# Side-chain substitutions in an antibody Fv directed at an ATP-cone protein

The surface covered by the binder is largely helical, with adjoining loops, and mixes acidic and amide side chains with hydrophobic ones. It belongs to an ATP-cone domain-containing protein from a Marinimicrobia bacterium.

Target sequence: MNDKIITFHPNGKQVVRINKNKYDIIRESIIQAIQSKPFSFTDITKFVKNELGQTFDGSINWYTATVKLDLEARNEIYRNSGNPETYSY

Starting antibody Fv: VH: DVQLQESGPSLVKPSQTLSLTCSVTGDSLFSGLQSWIRKFPGNRLEYMGFVDYRGSATYNPSLKSRISITRDTSKNQYYLDLNSVTTEDTATYYCANYNLRYWGQGTLVTVSA VL: DIVLTQSPATLSVTPGNSVSLSCRASQSVNVFLHWYQQKSHESPRLLIKYANMLQSGIPSRFSGSGSGTDFTLSINSVETEDFGMYFCQQRKSTPYTFGGGTKLEIK

Predicted complex (target, then binder):
């Protein structure tokens, strides 16, 4: 079983390897958030903190940002223009 | 925190449509993605499906030809319609948020002639 | 459909003793396995998500382990309030499915 996944950045920045299970958990929370509403990144992070913040091993802010960028790079979620920007799947 | 409340008839005749309403109050972070679950006599649980903020629903394939899950965002209400019911649809019906952290109290629906 | 098999069907225990409840999946669900408690006349209550993440407000005597196909819910020093039904649920793929449950009862 591979415990790591490579995460990408939409602007071609340095890739980051993270634990696959943590990636999957954070990804599920991000997708759930934007299935509920097209949220800003700040609101996505608030959603993820509410769902996972008590027991998740690691920085919610860091993992949410890292996984969100990967999902954009993979074209699994989309950044919508606005102030603030929002995200949809 | 989110509160969910099921409402609807407790008795439905075979071949009719079972229609239930879920009213959702509380934290808007959790009010846009809702599920329906039922518990049969004998403690078997079945996940029936969910609906997202766009109104796009995903259904358990075992119910797909008979089930409809819809929403009214202005009322913050979600609806279950189950067509052509039989006595085997007798169950306690729950609405819950998608990740099943928050559940309604459940409503027993009996299908009987 | 992914079938979850819970064992034992009934588990009798004296309060103060520890127990483990098993849930086995017919195929890998990675860590997408959640545990619920349901006491008589109550709605299900989420105990653990993602195999081992204890929910807020759940006593620390509850813990979960496993990944893939084999999962365990452990209750250290069972208290009288813990008696009731326990269900596992997979959320790896639709349709999300529940196990048949384990009844925890007083010995």
């Amino acid at each position: 079983m591979n415990d790591k996944i490579i995460t990408f950045h939409p602007n071609g920045k340095q890739v980051v390897r993270i634990n696959k299970n943590k990636y999957d958990i954070i990804r599920e929370s991000i997708i759930q958030a934007i299935q509920s509403k097209p949220f800003s990144f700040t609101d996505i992070t608030k959603f993820v903190k509410n769902e996972l913040g008590q027991t998740f091993d690691g920085s919610i802010n860091w993992y949410t940002a890292t996984v969100k960028l990967d999902l954009e790079a993979r074209n699994e979620i989309y950044r919508n223009s606005g102030n603030p920007e929002t995200y949809s799947y | 925190d989110v509160q969910l409340q099921e409402s609807g008839p407790s008795l439905v005749k075979p071949s009719q449509t079972l229609s239930l309403t879920c009213s959702v109050t509380g934290d808007s972070l959790f009010s846009g993605l809702q599920s329906w679950i039922r518990k049969f006599p004998g403690n078997r649980l079945e996940y029936m499906g969910f609906v997202d903020y766009r109104g796009s629903a995903t259904y358990n394939p075992s119910l797909k030809s008979r089930i409809s899950i819809t929403r009214d965002t202005s009322k913050n209400q979600y609806y279950l319609d189950l067509n052509s019911v039989t006595t085997e649809d007798t169950a306690t019906y729950y609405c819950a948020n998608y990740n099943l952290r928050y559940w309604g109290q459940g409503t027993l629906v009996t299908v009987s002639a | 459909d992914i079938v979850l098999t819970q064992s034992p069907a009934t588990l009798s225990v004296t309060p103060g003793n520890s127990v483990s409840l098993s849930c086995r999946a017919s195929q890998s669900v990675n860590v997408f396995l959640h545990w619920y408690q349901q006491k008589s006349h109550e709605s299900p209550r989420l105990l653990i998500k993602y195999a081992n993440m204890l929910q807020s407000g759940i006593p620390s005597r509850f813990s979960g382990s496993g990944s893939g196909t084999d999962f365990t819910l452990s209750i250290n020093s069972v208290e009288t309030e813990d008696f009731g039904m326990y269900f596992c649920q997979q959320r790896k793929s639709t349709p999300y499915t529940f196990g048949g449950g384990t009844k925890l009862e007083i010995k």

All structures and binding effects described here are computed predictions, not laboratory measurements. Binder residues carry the prefix H: (heavy chain) or L: (light chain), and target residues carry none. Numbering is sequential along each chain.

## Round 1: L:Y50K

L:Y50, in CDR-L2, rests against I25 and L52. With lysine there, computed binding goes down sharply, and the variant has no reliable placement on the target. A flexible, charged side chain is probably a poor cover for this hydrophobic pair.

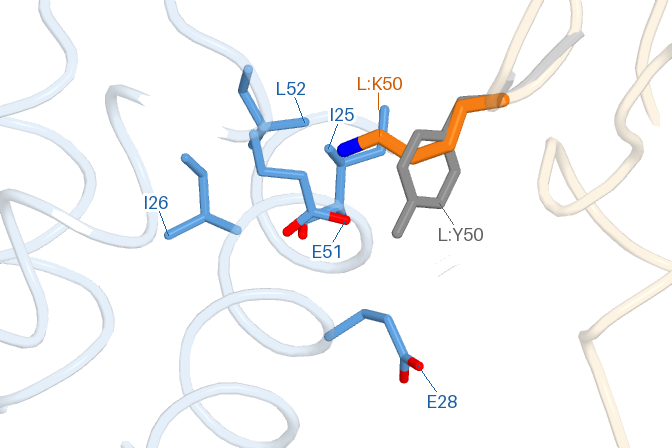
L:Y50K is overlaid on the earlier pose near I25, E28 and L52, with the old side chain gray, the new one orange and target residues blue. Each close-up shows one of several predicted models, with close polar atoms joined by dashes; the text goes by what most predictions agree on, which may be fewer bonds.

## Round 2: H:G32Y, H:Y98W and L:F32P

H:G32 grazes Q35 and S36, H:Y98 hydrogen-bonds to E28 and contacts Q32, and L:F32 lies against D24 and E28. The variant is a far poorer predicted binder, with no dependable pose. Crowding by the larger rings or distortion of CDR-L1 by proline could each be responsible.

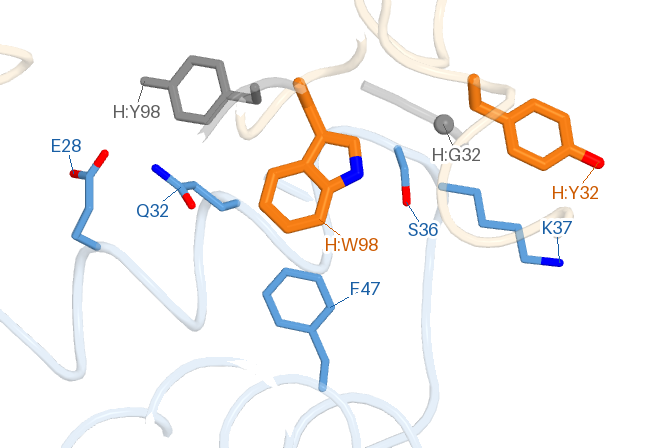
H:Y98W and H:G32Y are shown with E28, Q32, S36 and F47.

## Round 3: H:D52A, H:Y53S and L:K49F

In CDR-H2, H:D52 contacts Q35 and hydrogen-bonds to Y89, while H:Y53 covers Q35 through P38 and shares a backbone hydrogen bond with Q35. The framework residue L:K49 forms a salt bridge and a hydrogen bond with E51. The combination underperforms in silico.

H:A52 and H:S53 reach only S36, the serine scarcely so, and L:F49 meets L52 in place of E51. H:R54 also loses Y89. New packing elsewhere apparently fails to offset these losses.

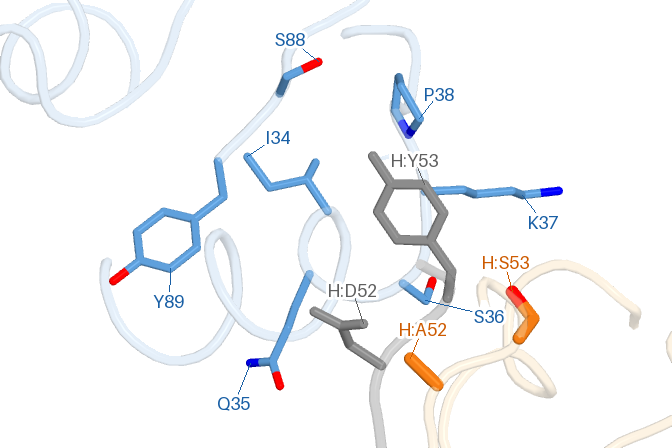
H:Y53S and H:D52A appear beside Q35, S36, P38 and Y89.

## Round 4: H:L29G, H:L33Q and L:Y50K

In CDR-H1, H:L29 contacts F39 and K46, and H:L33 contacts Q32, Q35 and S36. Replacing both, along with L:Y50 over I25 and L52, is predicted to weaken binding greatly. No reliable complex emerges. Since L:Y50K does this alone, the round says little about the leucines.

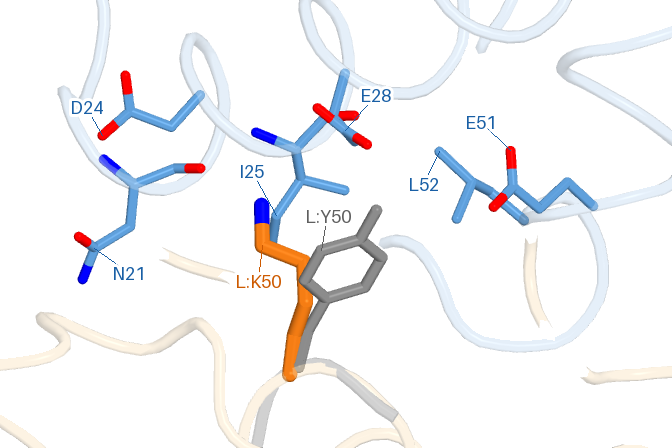
L:Y50K is superimposed on the earlier pose among I25, E28, E51 and L52.

## Round 5: H:L29D, H:D52L and L:Y50H

These substitutions alter H:L29 beside F39 and K46, H:D52 beside Q35 and Y89, and L:Y50 beside I25 and L52. Computed binding falls steeply, leaving the pose uncertain. A charge against F39, a lost hydrogen bond and a smaller, more polar ring are all plausible causes.

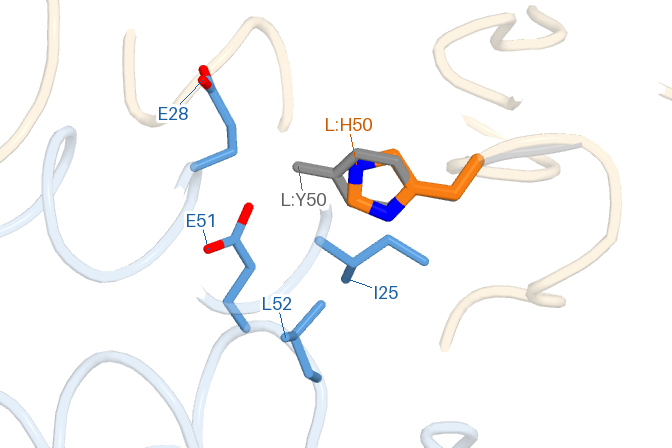
L:Y50H is laid onto the earlier pose near I25, E28 and L52.

## Round 6: H:Y98F

Phenylalanine removes the hydroxyl of H:Y98, the CDR-H3 residue that bonds to E28 and leans on Q32. Computed binding is essentially unchanged, and the substitution is not kept. The ring still meets Q32, suggesting that the lost bond to E28 contributes little.

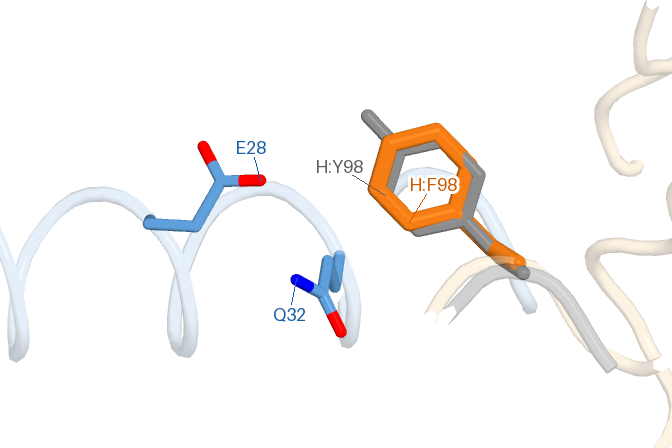
H:Y98F is shown with E28 and Q32.

## Round 7: H:Y53N and L:N30Q

H:Y53 spans Q35 through P38, whereas L:N30 in CDR-L1 only brushes D24. The pair underperforms badly in silico and cannot be placed with confidence. Loss of the broad tyrosine surface is the likelier cause, although neither change is isolated.

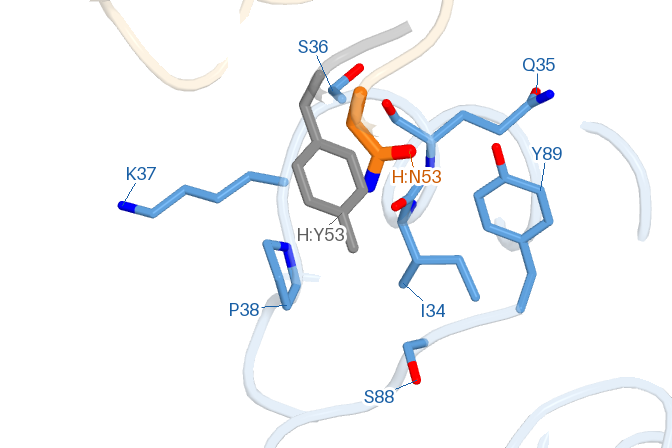
H:Y53N is overlaid on the earlier pose beside Q35, S36, K37 and P38.

## Round 8: L:Y50V

Valine keeps a hydrophobic group where L:Y50 meets I25 and L52. The result is a much poorer predicted binder without a settled pose. Taken with lysine, this suggests that the site needs the reach or flat face of the ring, beyond hydrophobicity alone.

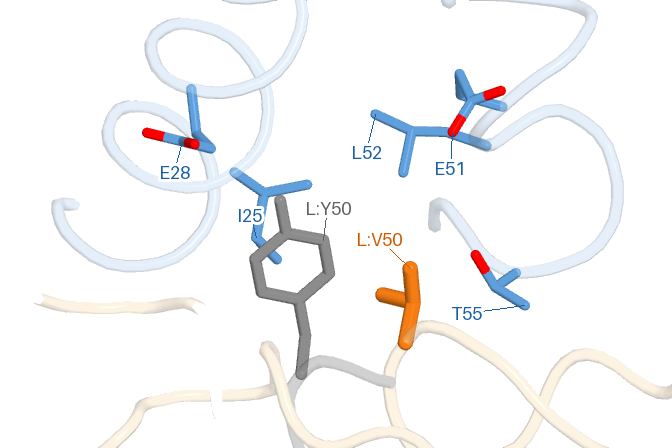
L:Y50V appears with I25, E28, L52 and T55.

## Round 9: L:Q55E

L:Q55, in CDR-L2, makes no persistent target contact. The glutamate variant outperforms the starting design in silico and becomes the best design so far.

L:E55 has no steady partner either. Elsewhere, H:L29 gains D43, while H:L33 loses Q32 and H:D52 loses Q35 and Y89. These contacts do not explain the gain.

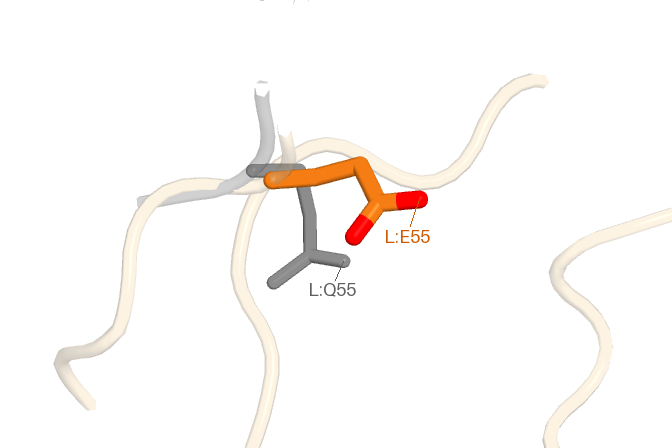
L:Q55E is shown with no target residue near enough to draw.

## Round 10: H:L33R

H:L33 now sits against Q35 and S36. Arginine is predicted to weaken binding severely, even though it hydrogen-bonds to Q32 and Q35. Among other shifts, H:Y98 loses its bond to E28 and H:N99 its packing against Q32. The new bonds may not repay the cost of accommodating a long, charged side chain.

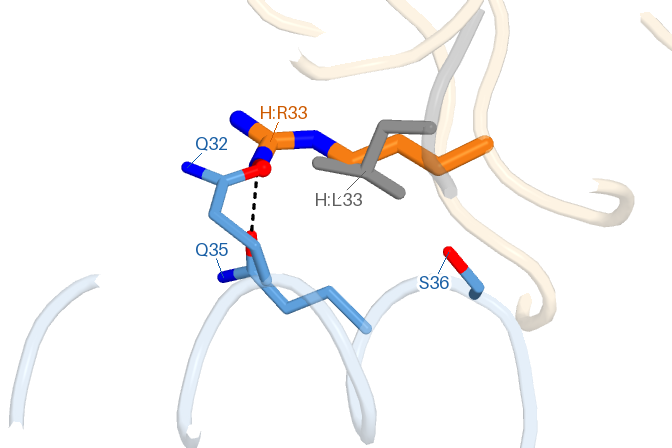
H:L33R is shown with Q32, Q35 and S36.

## Round 11: H:R54M

H:R54, in CDR-H2, hydrogen-bonds to the backbone of Y89. With methionine, computed binding drops far below that of the best design so far, and no trustworthy pose remains. Methionine keeps much of the length, so the missing charge or hydrogen-bond donor probably matters.

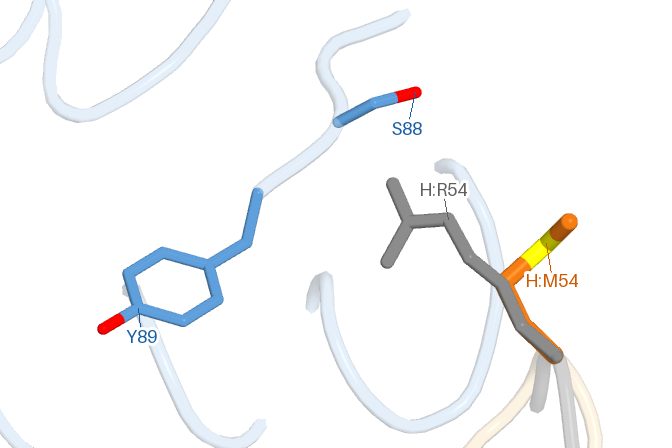
H:R54M is superimposed on the earlier pose beside S88 and Y89.

## Round 12: H:G32E, H:R54Y and L:Y50L

H:G32 lightly touches Q32, S36 and F47, H:R54 bonds to Y89, and L:Y50 covers I25 and L52. This variant underperforms by a wide margin in silico, with its placement unresolved. Two of these positions are already sensitive to single substitutions, so the effect of H:G32E cannot be judged.

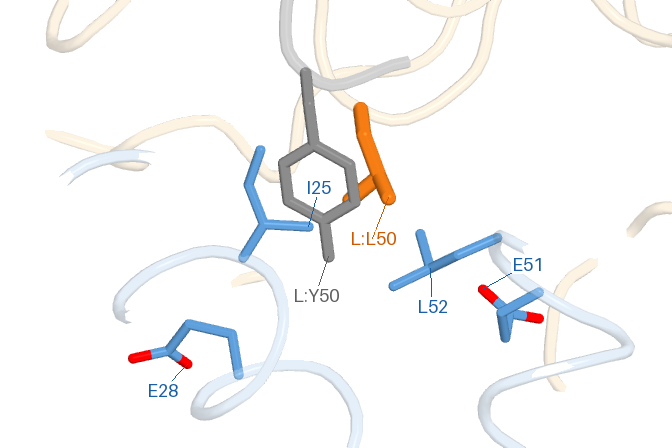
L:Y50L appears near I25, E28, E51 and L52.

## Round 13: H:L29M, L:V31H and L:S56Y

H:L29 contacts F39, D43 and K46, L:V31 contacts N21 and I25, and L:S56 skims Q54. Computed binding stays about level, and the changes are not carried forward.

L:H31 adds a hydrogen bond to N21 and L:Y56 settles against Q54, but H:M29 loses K46, and H:N99 loses its Q32 packing and E51 bond. Gains and losses may roughly cancel.

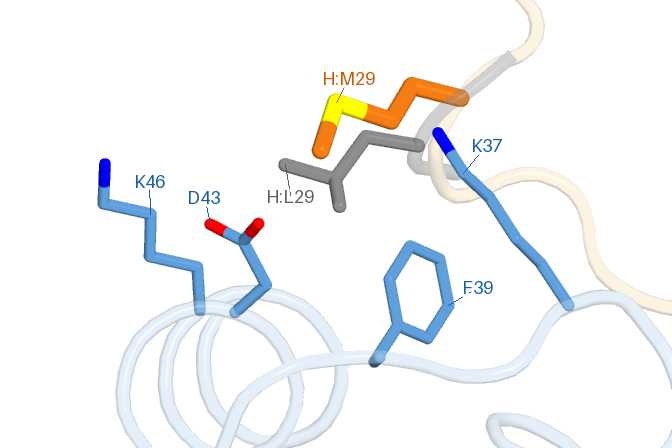
H:L29M is shown with F39, D43 and K46.

## Round 14: H:R54K, H:N99S and L:A51I

H:R54 bonds to the Y89 backbone, H:N99 in CDR-H3 bonds to Q32 and E51, and L:A51 in CDR-L2 has no stable target contact. Together the substitutions are predicted to strengthen binding, and all three are kept.

H:S99 retains only the E51 bond, while H:K54 and L:I51 lack steady contacts. Elsewhere, L:Y50 gains a hydrogen bond to E28 and L:N30 one to D24, although L:V31 loses I25. A small repositioning of the light chain may help, but no single substitution can be credited. That lysine is tolerated where methionine is not hints that positive charge matters at H:54.

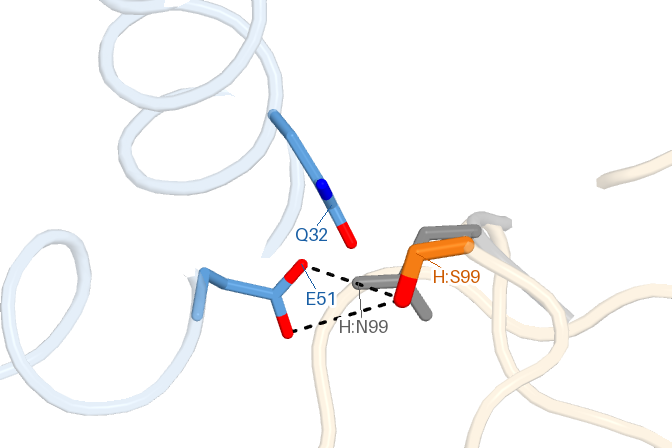
H:N99S appears with Q32 and E51.

## Round 15: H:Y98L and L:N30E

H:Y98 now rests on E28 and Q32, and L:N30 hydrogen-bonds to D24. The variant is a better predicted binder, and both substitutions are retained.

H:L98 fits against Q32 and Q35, H:D52 and H:K54 bond to Y89, and L:V31 regains I25. L:E30 lies near the like-charged D24, which is normally unfavorable. The added contacts may outweigh that repulsion, but the two substitutions are not tested separately.

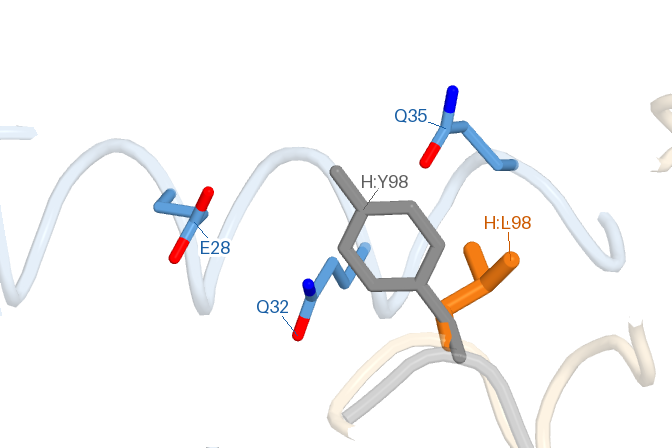
H:Y98L is shown with E28, Q32 and Q35.

## The resulting design and the target's preferences

The best design overall combines H:R54K, H:Y98L, H:N99S, L:N30E, L:A51I and L:Q55E. It is a far better predicted binder than the start, with a confidently modelled interface.

Final sequence: VH: DVQLQESGPSLVKPSQTLSLTCSVTGDSLFSGLQSWIRKFPGNRLEYMGFVDYKGSATYNPSLKSRISITRDTSKNQYYLDLNSVTTEDTATYYCANLSLRYWGQGTLVTVSA VL: DIVLTQSPATLSVTPGNSVSLSCRASQSVEVFLHWYQQKSHESPRLLIKYINMLESGIPSRFSGSGSGTDFTLSINSVETEDFGMYFCQQRKSTPYTFGGGTKLEIK

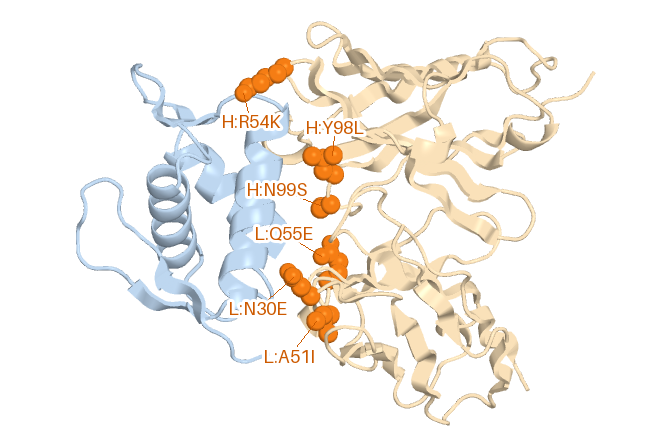
The whole final complex shows the target in pale blue, the binder in pale orange and side chains that differ from the start as orange spheres.

The predictions favor tyrosine at L:50, covering I25 and L52 and bonding to E28. On less direct evidence, they also favor tyrosine at H:53, along Q35 through P38. A basic side chain suits H:54 near Y89, and leucine suits H:33 against Q35 and S36. H:98 accepts a hydrophobic residue against Q32 and needs no hydroxyl. Around these positions, H:L29 and H:F30 cover F39 and F47, while H:S99, H:R101 and L:K49 give E51 polar partners, though none of these is tested alone.

The predictions disfavor lysine or valine at L:50, arginine at H:33 and methionine at H:54. Extra hydrogen bonds do not by themselves ensure stronger computed binding, and every gain here leaves L:Y50, H:Y53 and H:L33 in place.